# Substitutions in a minibinder against a DUF2247 family protein

The target is a DUF2247 family protein from the Bacillus subtilis group.

Target sequence: MNILRVEENSFYAIEKRKWRYVILLEVKSKYSDHGIELLSKLAEVYADMNYPEDMAGFIHYHPFNNGCNSHLHSYEKNINRLCNLFQDFLVRKKQNIQNGLPL

Starting binder sequence: QIKGYKFDANDKNSRFYILNLIQYYDYLERRIKKEDSSLSEKEILEEIRKRMEKNGYGDVMFKVARRLYSLQKAGRELTDEDYEEVIRLLN

Structure prediction before any mutation:
Amino acid sequence: MNILRVEENSFYAIEKRKWRYVILLEVKSKYSDHGIELLSKLAEVYADMNYPEDMAGFIHYHPFNNGCNSHLHSYEKNINRLCNLFQDFLVRKKQNIQNGLPL
Amino acid sequence: QIKGYKFDANDKNSRFYILNLIQYYDYLERRIKKEDSSLSEKEILEEIRKRMEKNGYGDVMFKVARRLYSLQKAGRELTDEDYEEVIRLLN
Repeated sequence: MNILRVEENSFYAIEKRKWRYVILLEVKSKYSDHGIELLSKLAEVYADMNYPEDMAGFIHYHPFNNGCNSHLHSYEKNINRLCNLFQDFLVRKKQNIQNGLPL
Repeated sequence: QIKGYKFDANDKNSRFYILNLIQYYDYLERRIKKEDSSLSEKEILEEIRKRMEKNGYGDVMFKVARRLYSLQKAGRELTDEDYEEVIRLLN
């Protein structure tokens, strides 16, 4: 059964991803100076958009991101790292628009 | 058990970690229900426990997450005493 793959590529899913991009640009604009608050807002968008897999890498509460592992001892370093991953994500989405690729 | 990390109730990093644990629990519950809507509450709870263990969260972490999540679902905000109690259990 291919229902999940069809839903990811449906017109509704495509429009929802475009709306997500607009929301994320606004979040970046409003919270760029406040790392913890930015990450909290990103987690809200993640939940509202039904946990898209391409956002998981900068969601602070995921165990592999939460900064308590042995190489990410510094809380502040981890916050900065996740915020940078978000910025990289937006750069890639902007490039996707320019190249006619999905958001 | 988090390797080499000692929690402190007065440390905002420690409190953020505990809130992250609650958010991860909520995330797991939502994902498990979406994957199989026929699961009973007991079955969902056991699946949460299994996935937490797979990601390095032992039985103490699971019980703490479940307790705090239940309090928040009931509308109660976490107090300083809640953080202190949880941190004692985690250390």

All structures and outcomes are computed rather than measured, with each effect reflecting how a structure prediction model rates the interface.

## Round 1: F16Y, K34P and Y57R

With F16Y, K34P and Y57R, predicted affinity decreases sharply from that of the starting design, which remains the parent. The binder shifts, and its residue 16 leaves target His60, Tyr75 and Ile79 for Ile36, Glu37 and Ser40. Hydrogen bonds from binder Lys34 to target Asn50 and from binder Tyr57 to target Asn66 disappear. Proline may also distort the binder's first helix.

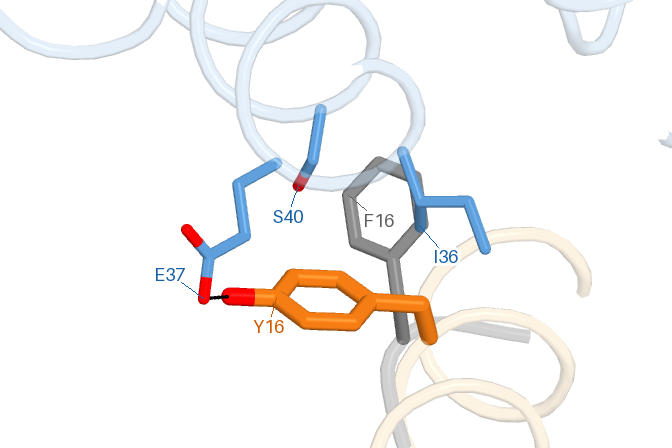
F16Y is shown near target Ile36, Glu37 and Ser40 (blue), with the old side chain gray, the new one orange and the old binder laid onto the new pose. Throughout, dashed lines are the polar contacts of just the one model drawn; some don't hold up in repeat predictions, and the text doesn't count them.

## Round 2: Q23E, N55Q and V60A

The variant carrying Q23E, N55Q and V60A is predicted to bind more tightly and becomes the parent. In the first helix, Glu23 keeps the hydrogen bond to target His60 and the contact with Tyr61, and now also rests against the histidine, plausibly a good partner for a carboxylate. Binder Gln55, in the second helix, still meets target Pro63, while residue 60, in the third, stays off the interface. Binder Asn13 gains a hydrogen bond to the backbone of target Tyr75, although binder Phe16 loses target His60. No substitution can be credited alone.

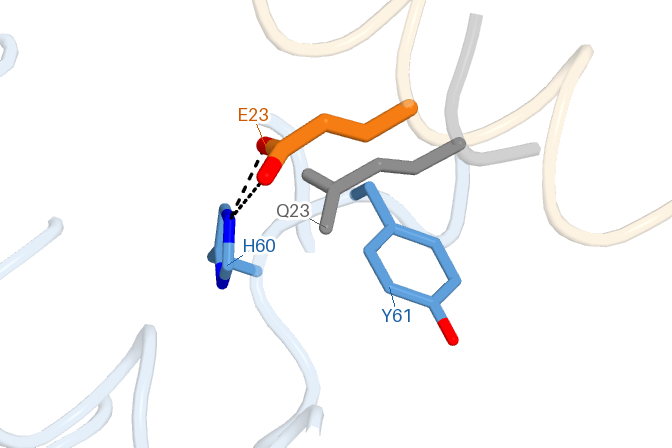
Q23E is shown with target His60 and Tyr61.

## Round 3: N13F, Y24L and Q55F

The modelled interface deteriorates severely with N13F, Y24L and Q55F. In the parent, Asn13 hydrogen-bonds to target Tyr75, Tyr24 covers target Tyr61, His62 and Pro63, and Gln55 also touches that proline. The variant cannot be placed reliably, so its contacts are unknown, but phenylalanine cannot supply that hydrogen bond and leucine offers less surface than tyrosine.

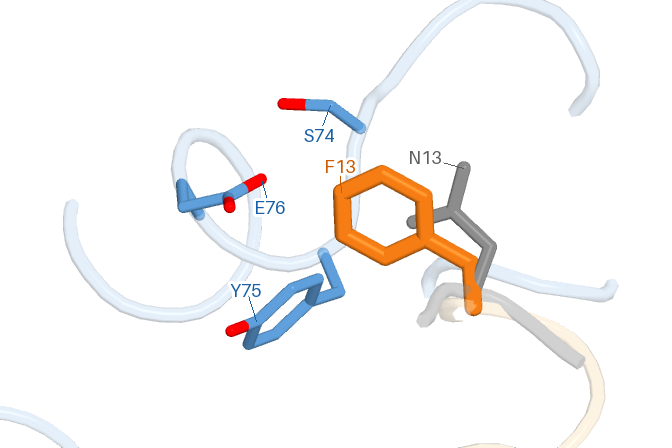
N13F is overlaid on the parent's pose beside target Ser74, Tyr75 and Glu76.

## Round 4: N20L, Y24L and R31I

Combining N20L, Y24L and R31I greatly decreases predicted affinity, and no dependable binding arrangement emerges. The parent's Asn20 sits among target His60, Tyr61 and Asn66, and its Arg31 lies against target Tyr51. Making this face of the first helix more aliphatic may suit those polar and aromatic partners poorly.

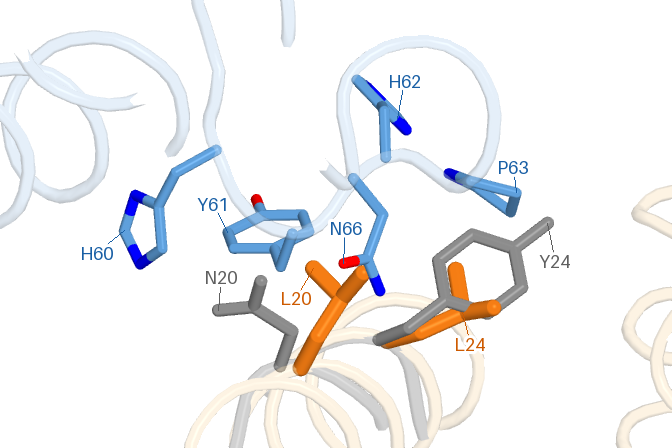
N20L and Y24L are overlaid on the parent's pose near target His60, Tyr61, Pro63 and Asn66.

## Round 5: Y5I and Y27W

With Y5I and Y27W, the design is predicted to bind much more weakly. Binder loop residue 5 gives up target His71 and only grazes Cys68. In the first helix, Trp27 retains target Tyr51, Tyr61 and His62 but loses Tyr46, while its binder neighbours Tyr24 and Arg31 lose target His62 and Tyr51, respectively. The bulkier indole may disturb the local fit, though the loop change could also contribute.

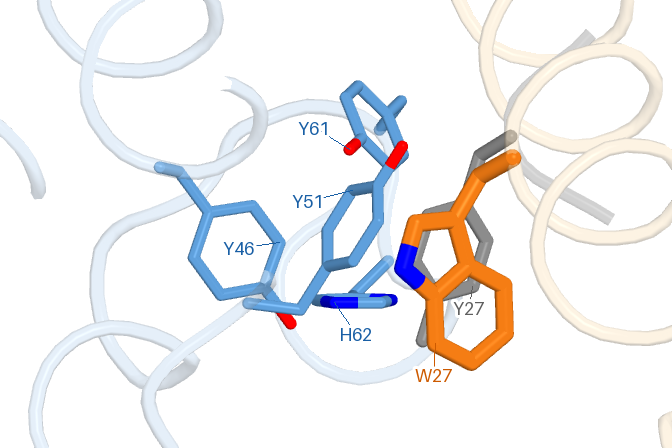
Y27W is shown among target Tyr46, Tyr51, Tyr61 and His62.

## Round 6: Y27I and R31V

Y27I and R31V together cause a large decrease in predicted affinity, leaving the binder's position uncertain. The parent's Tyr27 nestles among target Tyr46, Tyr51, Tyr61 and His62, with its Arg31 alongside. Short, β-branched replacements probably reach these rings less well, and they generally favor helices less.

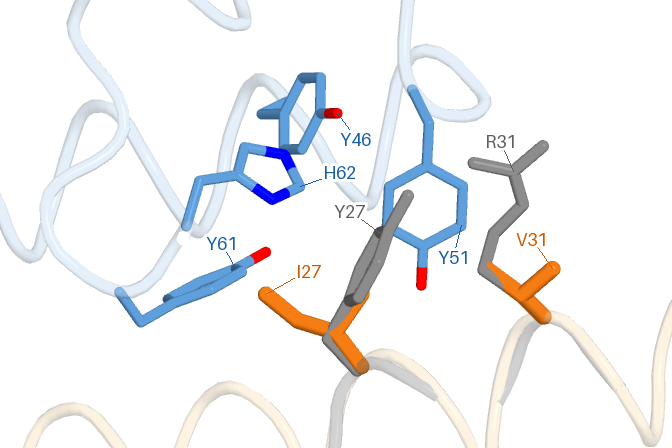
Y27I and R31V are overlaid on the parent's pose with target Tyr46, Tyr51, Tyr61 and His62.

## Round 7: E23V, Y24L and Y57R

After E23V, Y24L and Y57R, the modelled interface deteriorates sharply, with no trustworthy placement of the binder. Valine cannot reproduce the hydrogen bond from binder Glu23 to target His60, and both binder tyrosines flanking target Pro63 are gone. Y24L again accompanies a large loss, but has not been tested alone.

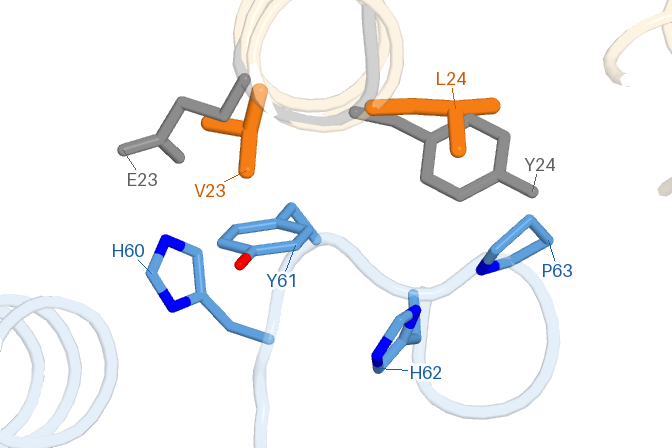
Y24L and E23V are overlaid on the parent's pose beside target His60, Tyr61, His62 and Pro63.

## Round 8: N20F and R31S

The N20F and R31S variant is predicted to bind far more weakly. Its contacts cannot be assigned, but a phenyl ring may crowd the space that binder Asn20 occupies between target His60, Tyr61 and Asn66. Serine is probably too short to replace arginine against target Tyr51.

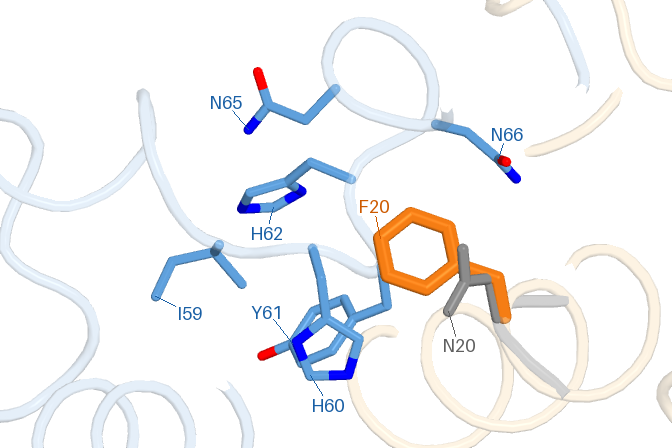
N20F is overlaid on the parent's pose near target His60, Tyr61 and Asn66.

## Round 9: K3L and Y27I

Predicted affinity decreases steeply with K3L and Y27I, and the binder finds no convincing position. Its loop residue Lys3 has no persistent target contact in the parent, so removing the Tyr27 ring from the target's aromatic cluster is the likelier cause.

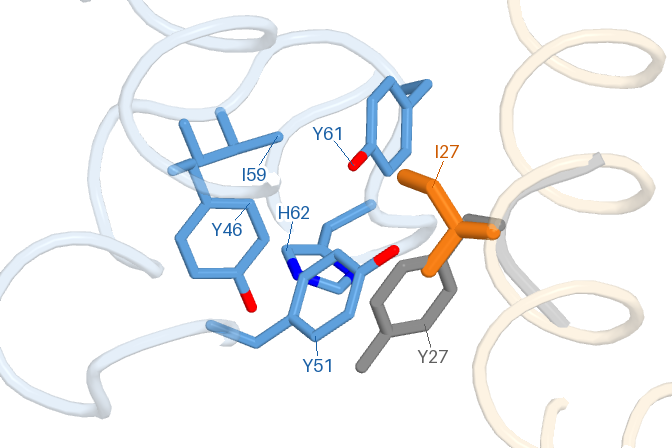
Y27I is overlaid on the parent's pose among target Tyr46, Tyr51, Tyr61 and His62.

## Round 10: S14D and Y27F

Pairing S14D with Y27F makes the modelled interface deteriorate greatly. Binder Phe27 keeps target Tyr51, Tyr61 and His62 but loses Tyr46, and binder Tyr24 parts from target Tyr61. The missing hydroxyl may matter. Binder residue 14 stays clear of the target, though aspartate there could destabilize the first helix.

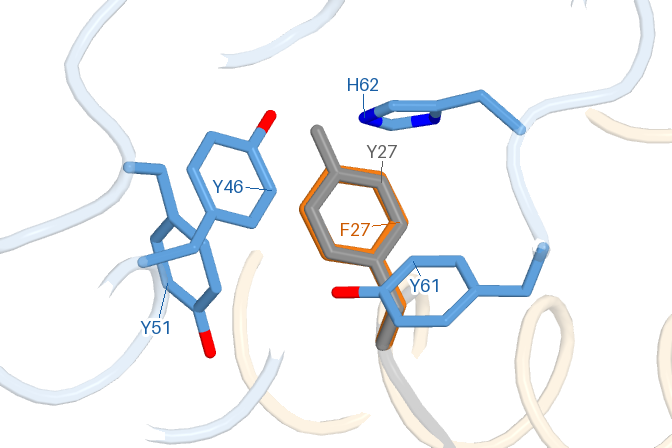
Y27F is shown with target Tyr46, Tyr51, Tyr61 and His62.

## Round 11: Y27F and Q55N

Y27F with the reversion Q55N decreases predicted affinity, though less severely than the previous pair. Binder Phe27 keeps all the tyrosine's partners, and Asn55 still touches target Pro63. Binder Tyr24 loses target His62, while binder Tyr17 gains a hydrogen bond to the backbone of target Gly67. These small shifts do not clearly explain the decrease.

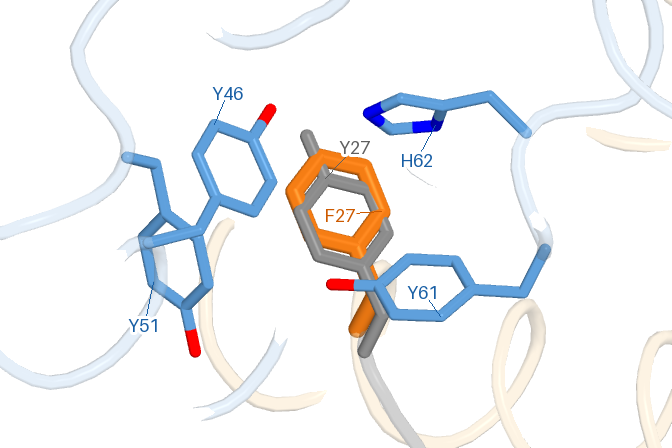
Target Tyr46, Tyr51, Tyr61 and His62 are drawn around Y27F.

## Round 12: E23K and Y24G

A design bearing E23K and Y24G is predicted to bind much more weakly, and its placement is unresolved. Lysine reverses the charge beside target His60. Glycine removes the ring covering target Tyr61, His62 and Pro63 and may loosen the helix, so either change could be responsible.

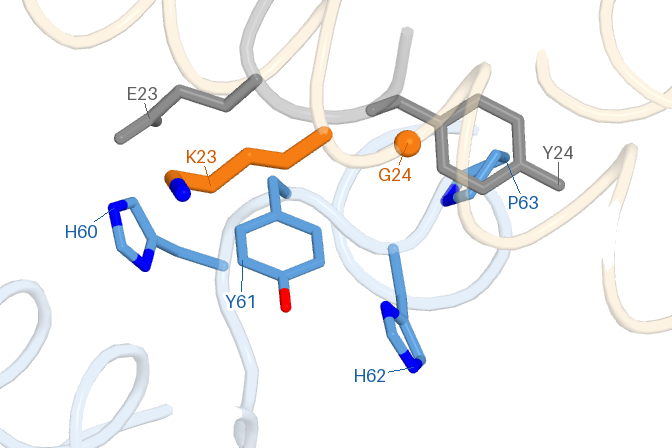
Y24G and E23K are shown with target His60, Tyr61, His62 and Pro63.

## Round 13: Y17L and Y57K

Y17L and Y57K leave predicted affinity essentially unchanged, and the parent is retained. Leu17, in the binder's first helix, preserves the contact with target Cys68, as loop residue Lys57 does with target Pro63. Binder Phe16 regains target His60, while binder Asn13 loses its hydrogen bond to target Tyr75. Aliphatic carbons seem able to stand in for both rings.

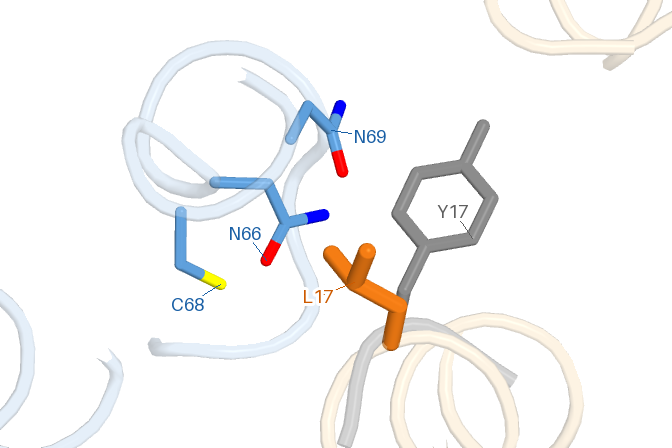
Y17L is shown beside target Asn66, Cys68 and Asn69.

## Round 14: R31L, Q55K and Y57F

The modelled interface deteriorates severely under R31L, Q55K and Y57F, with no reliable geometry to inspect. The parent's Arg31 meets target Tyr51, and its Gln55 and Tyr57 meet target Pro63. Since position 57 accepts lysine in round 13, the shorter side chain at 31 or the new charge at 55 is more suspect.

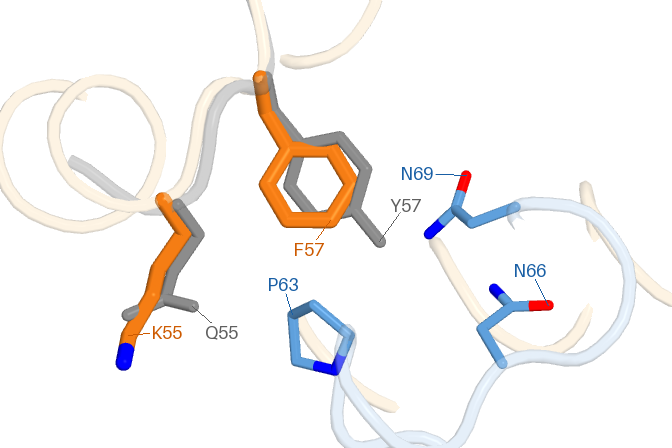
Y57F and Q55K are overlaid on the parent's pose near target Pro63, Asn66 and Asn69.

## Round 15: I2H, Q55I and Y57L

With I2H, Q55I and Y57L, predicted affinity decreases greatly and the binding mode becomes uncertain. The substitutions alter a loop contact between binder Ile2 and target Asn69, along with the packing around target Pro63. Branched hydrophobic side chains may fit that proline poorly, but the effects cannot be separated.

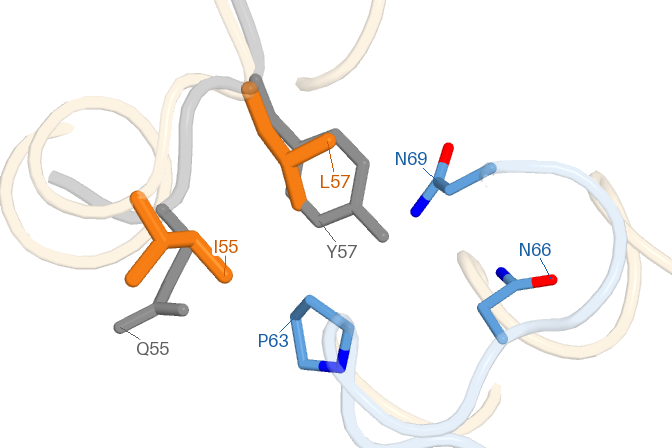
Q55I and Y57L are overlaid on the parent's pose beside target Pro63, Asn66 and Asn69.

## Round 16: N20V and R30V

N20V and R30V yield a design predicted to bind far more weakly, without a well-defined position on the target. The parent's Arg30 only brushes target Tyr51, so losing the Asn20 amide beside target His60, Tyr61 and Asn66 seems more important. Two added valines might also weaken the helix.

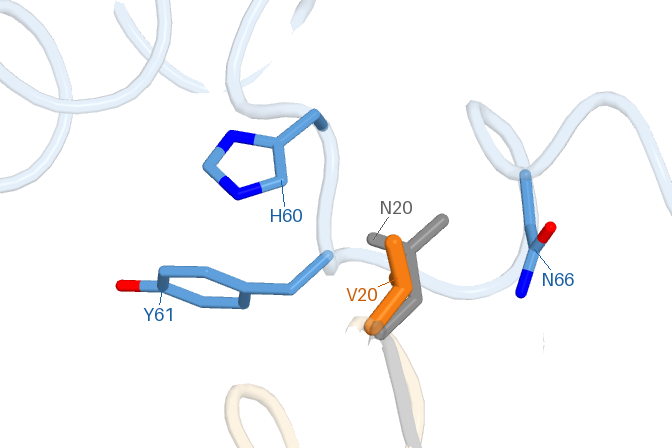
N20V is overlaid on the parent's pose with target His60, Tyr61 and Asn66.

## Round 17: N13M and I22V

With N13M and I22V, predicted affinity increases, and both substitutions are kept. Binder Met13 gives up the hydrogen bond to the backbone of target Tyr75 but lies against Ser70, Tyr75 and Asn78, and binder Phe16 recovers target His60. The longer, flexible side chain plausibly repays the lost bond with broader packing. Residue 22, also in the first helix, makes no lasting target contact in either form, although an indirect contribution remains possible.

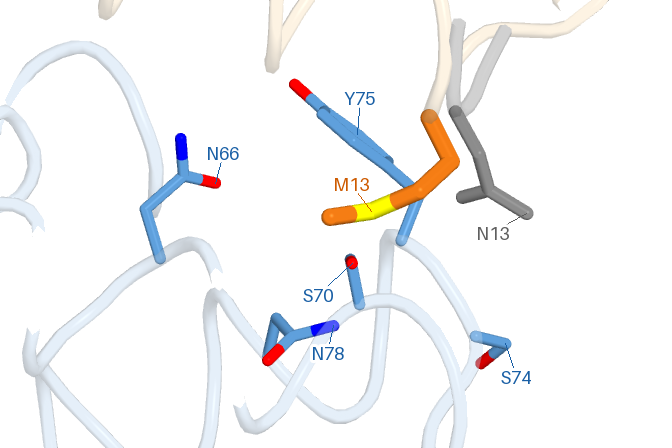
N13M is shown with target Ser70, Tyr75 and Asn78.

## The resulting design

The best design comes from round 17 and carries N13M, I22V, Q23E, N55Q and V60A. It is predicted to bind much more tightly than the starting design, through a confidently modelled interface.

Final sequence: QIKGYKFDANDKMSRFYILNLVEYYDYLERRIKKEDSSLSEKEILEEIRKRMEKQGYGDAMFKVARRLYSLQKAGRELTDEDYEEVIRLLN

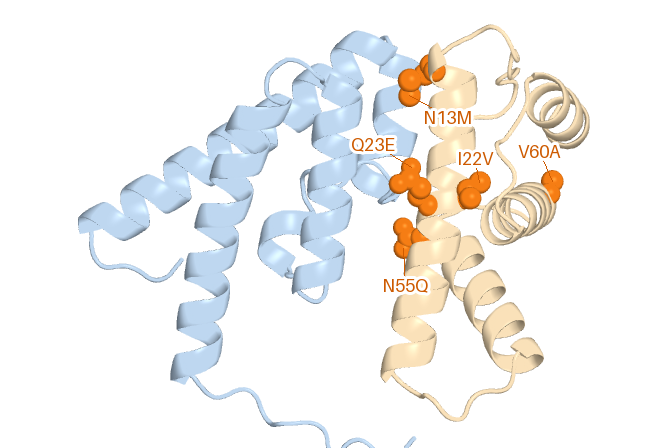
The whole final complex shows the target in pale blue, the binder in pale orange and side chains that differ from the start as orange spheres.

## What the predictions favor

The binder's first helix carries most of the interface. Because substitutions come in groups, the preference at each position is an inference. The predictions favor Tyr27 within the target's cluster of Tyr46, Tyr51, Tyr61 and His62, Tyr24 against target Pro63, and Phe16 against target Ile36, His60, Tyr75 and Ile79. Between these rings they favor polar side chains, with Asn20 hydrogen-bonding to target Asn66 and the His60 backbone, and Glu23 to that same histidine.

Toward the helix ends, long, flexible side chains are favored: Met13 by target Tyr75, Arg31 by target Tyr51 and Lys34 by target Asn50. Binder Gln55 and Tyr57 complete the packing around target Pro63, although Lys57 is tolerated together with Leu17.

The predictions argue against hydrophobic replacements for binder Asn20, valine or lysine at 23, loss of the ring at 24, shorter side chains at 31 and proline at 34. At position 27 they favor tyrosine itself, as even the variants with phenylalanine or tryptophan are predicted to bind more weakly.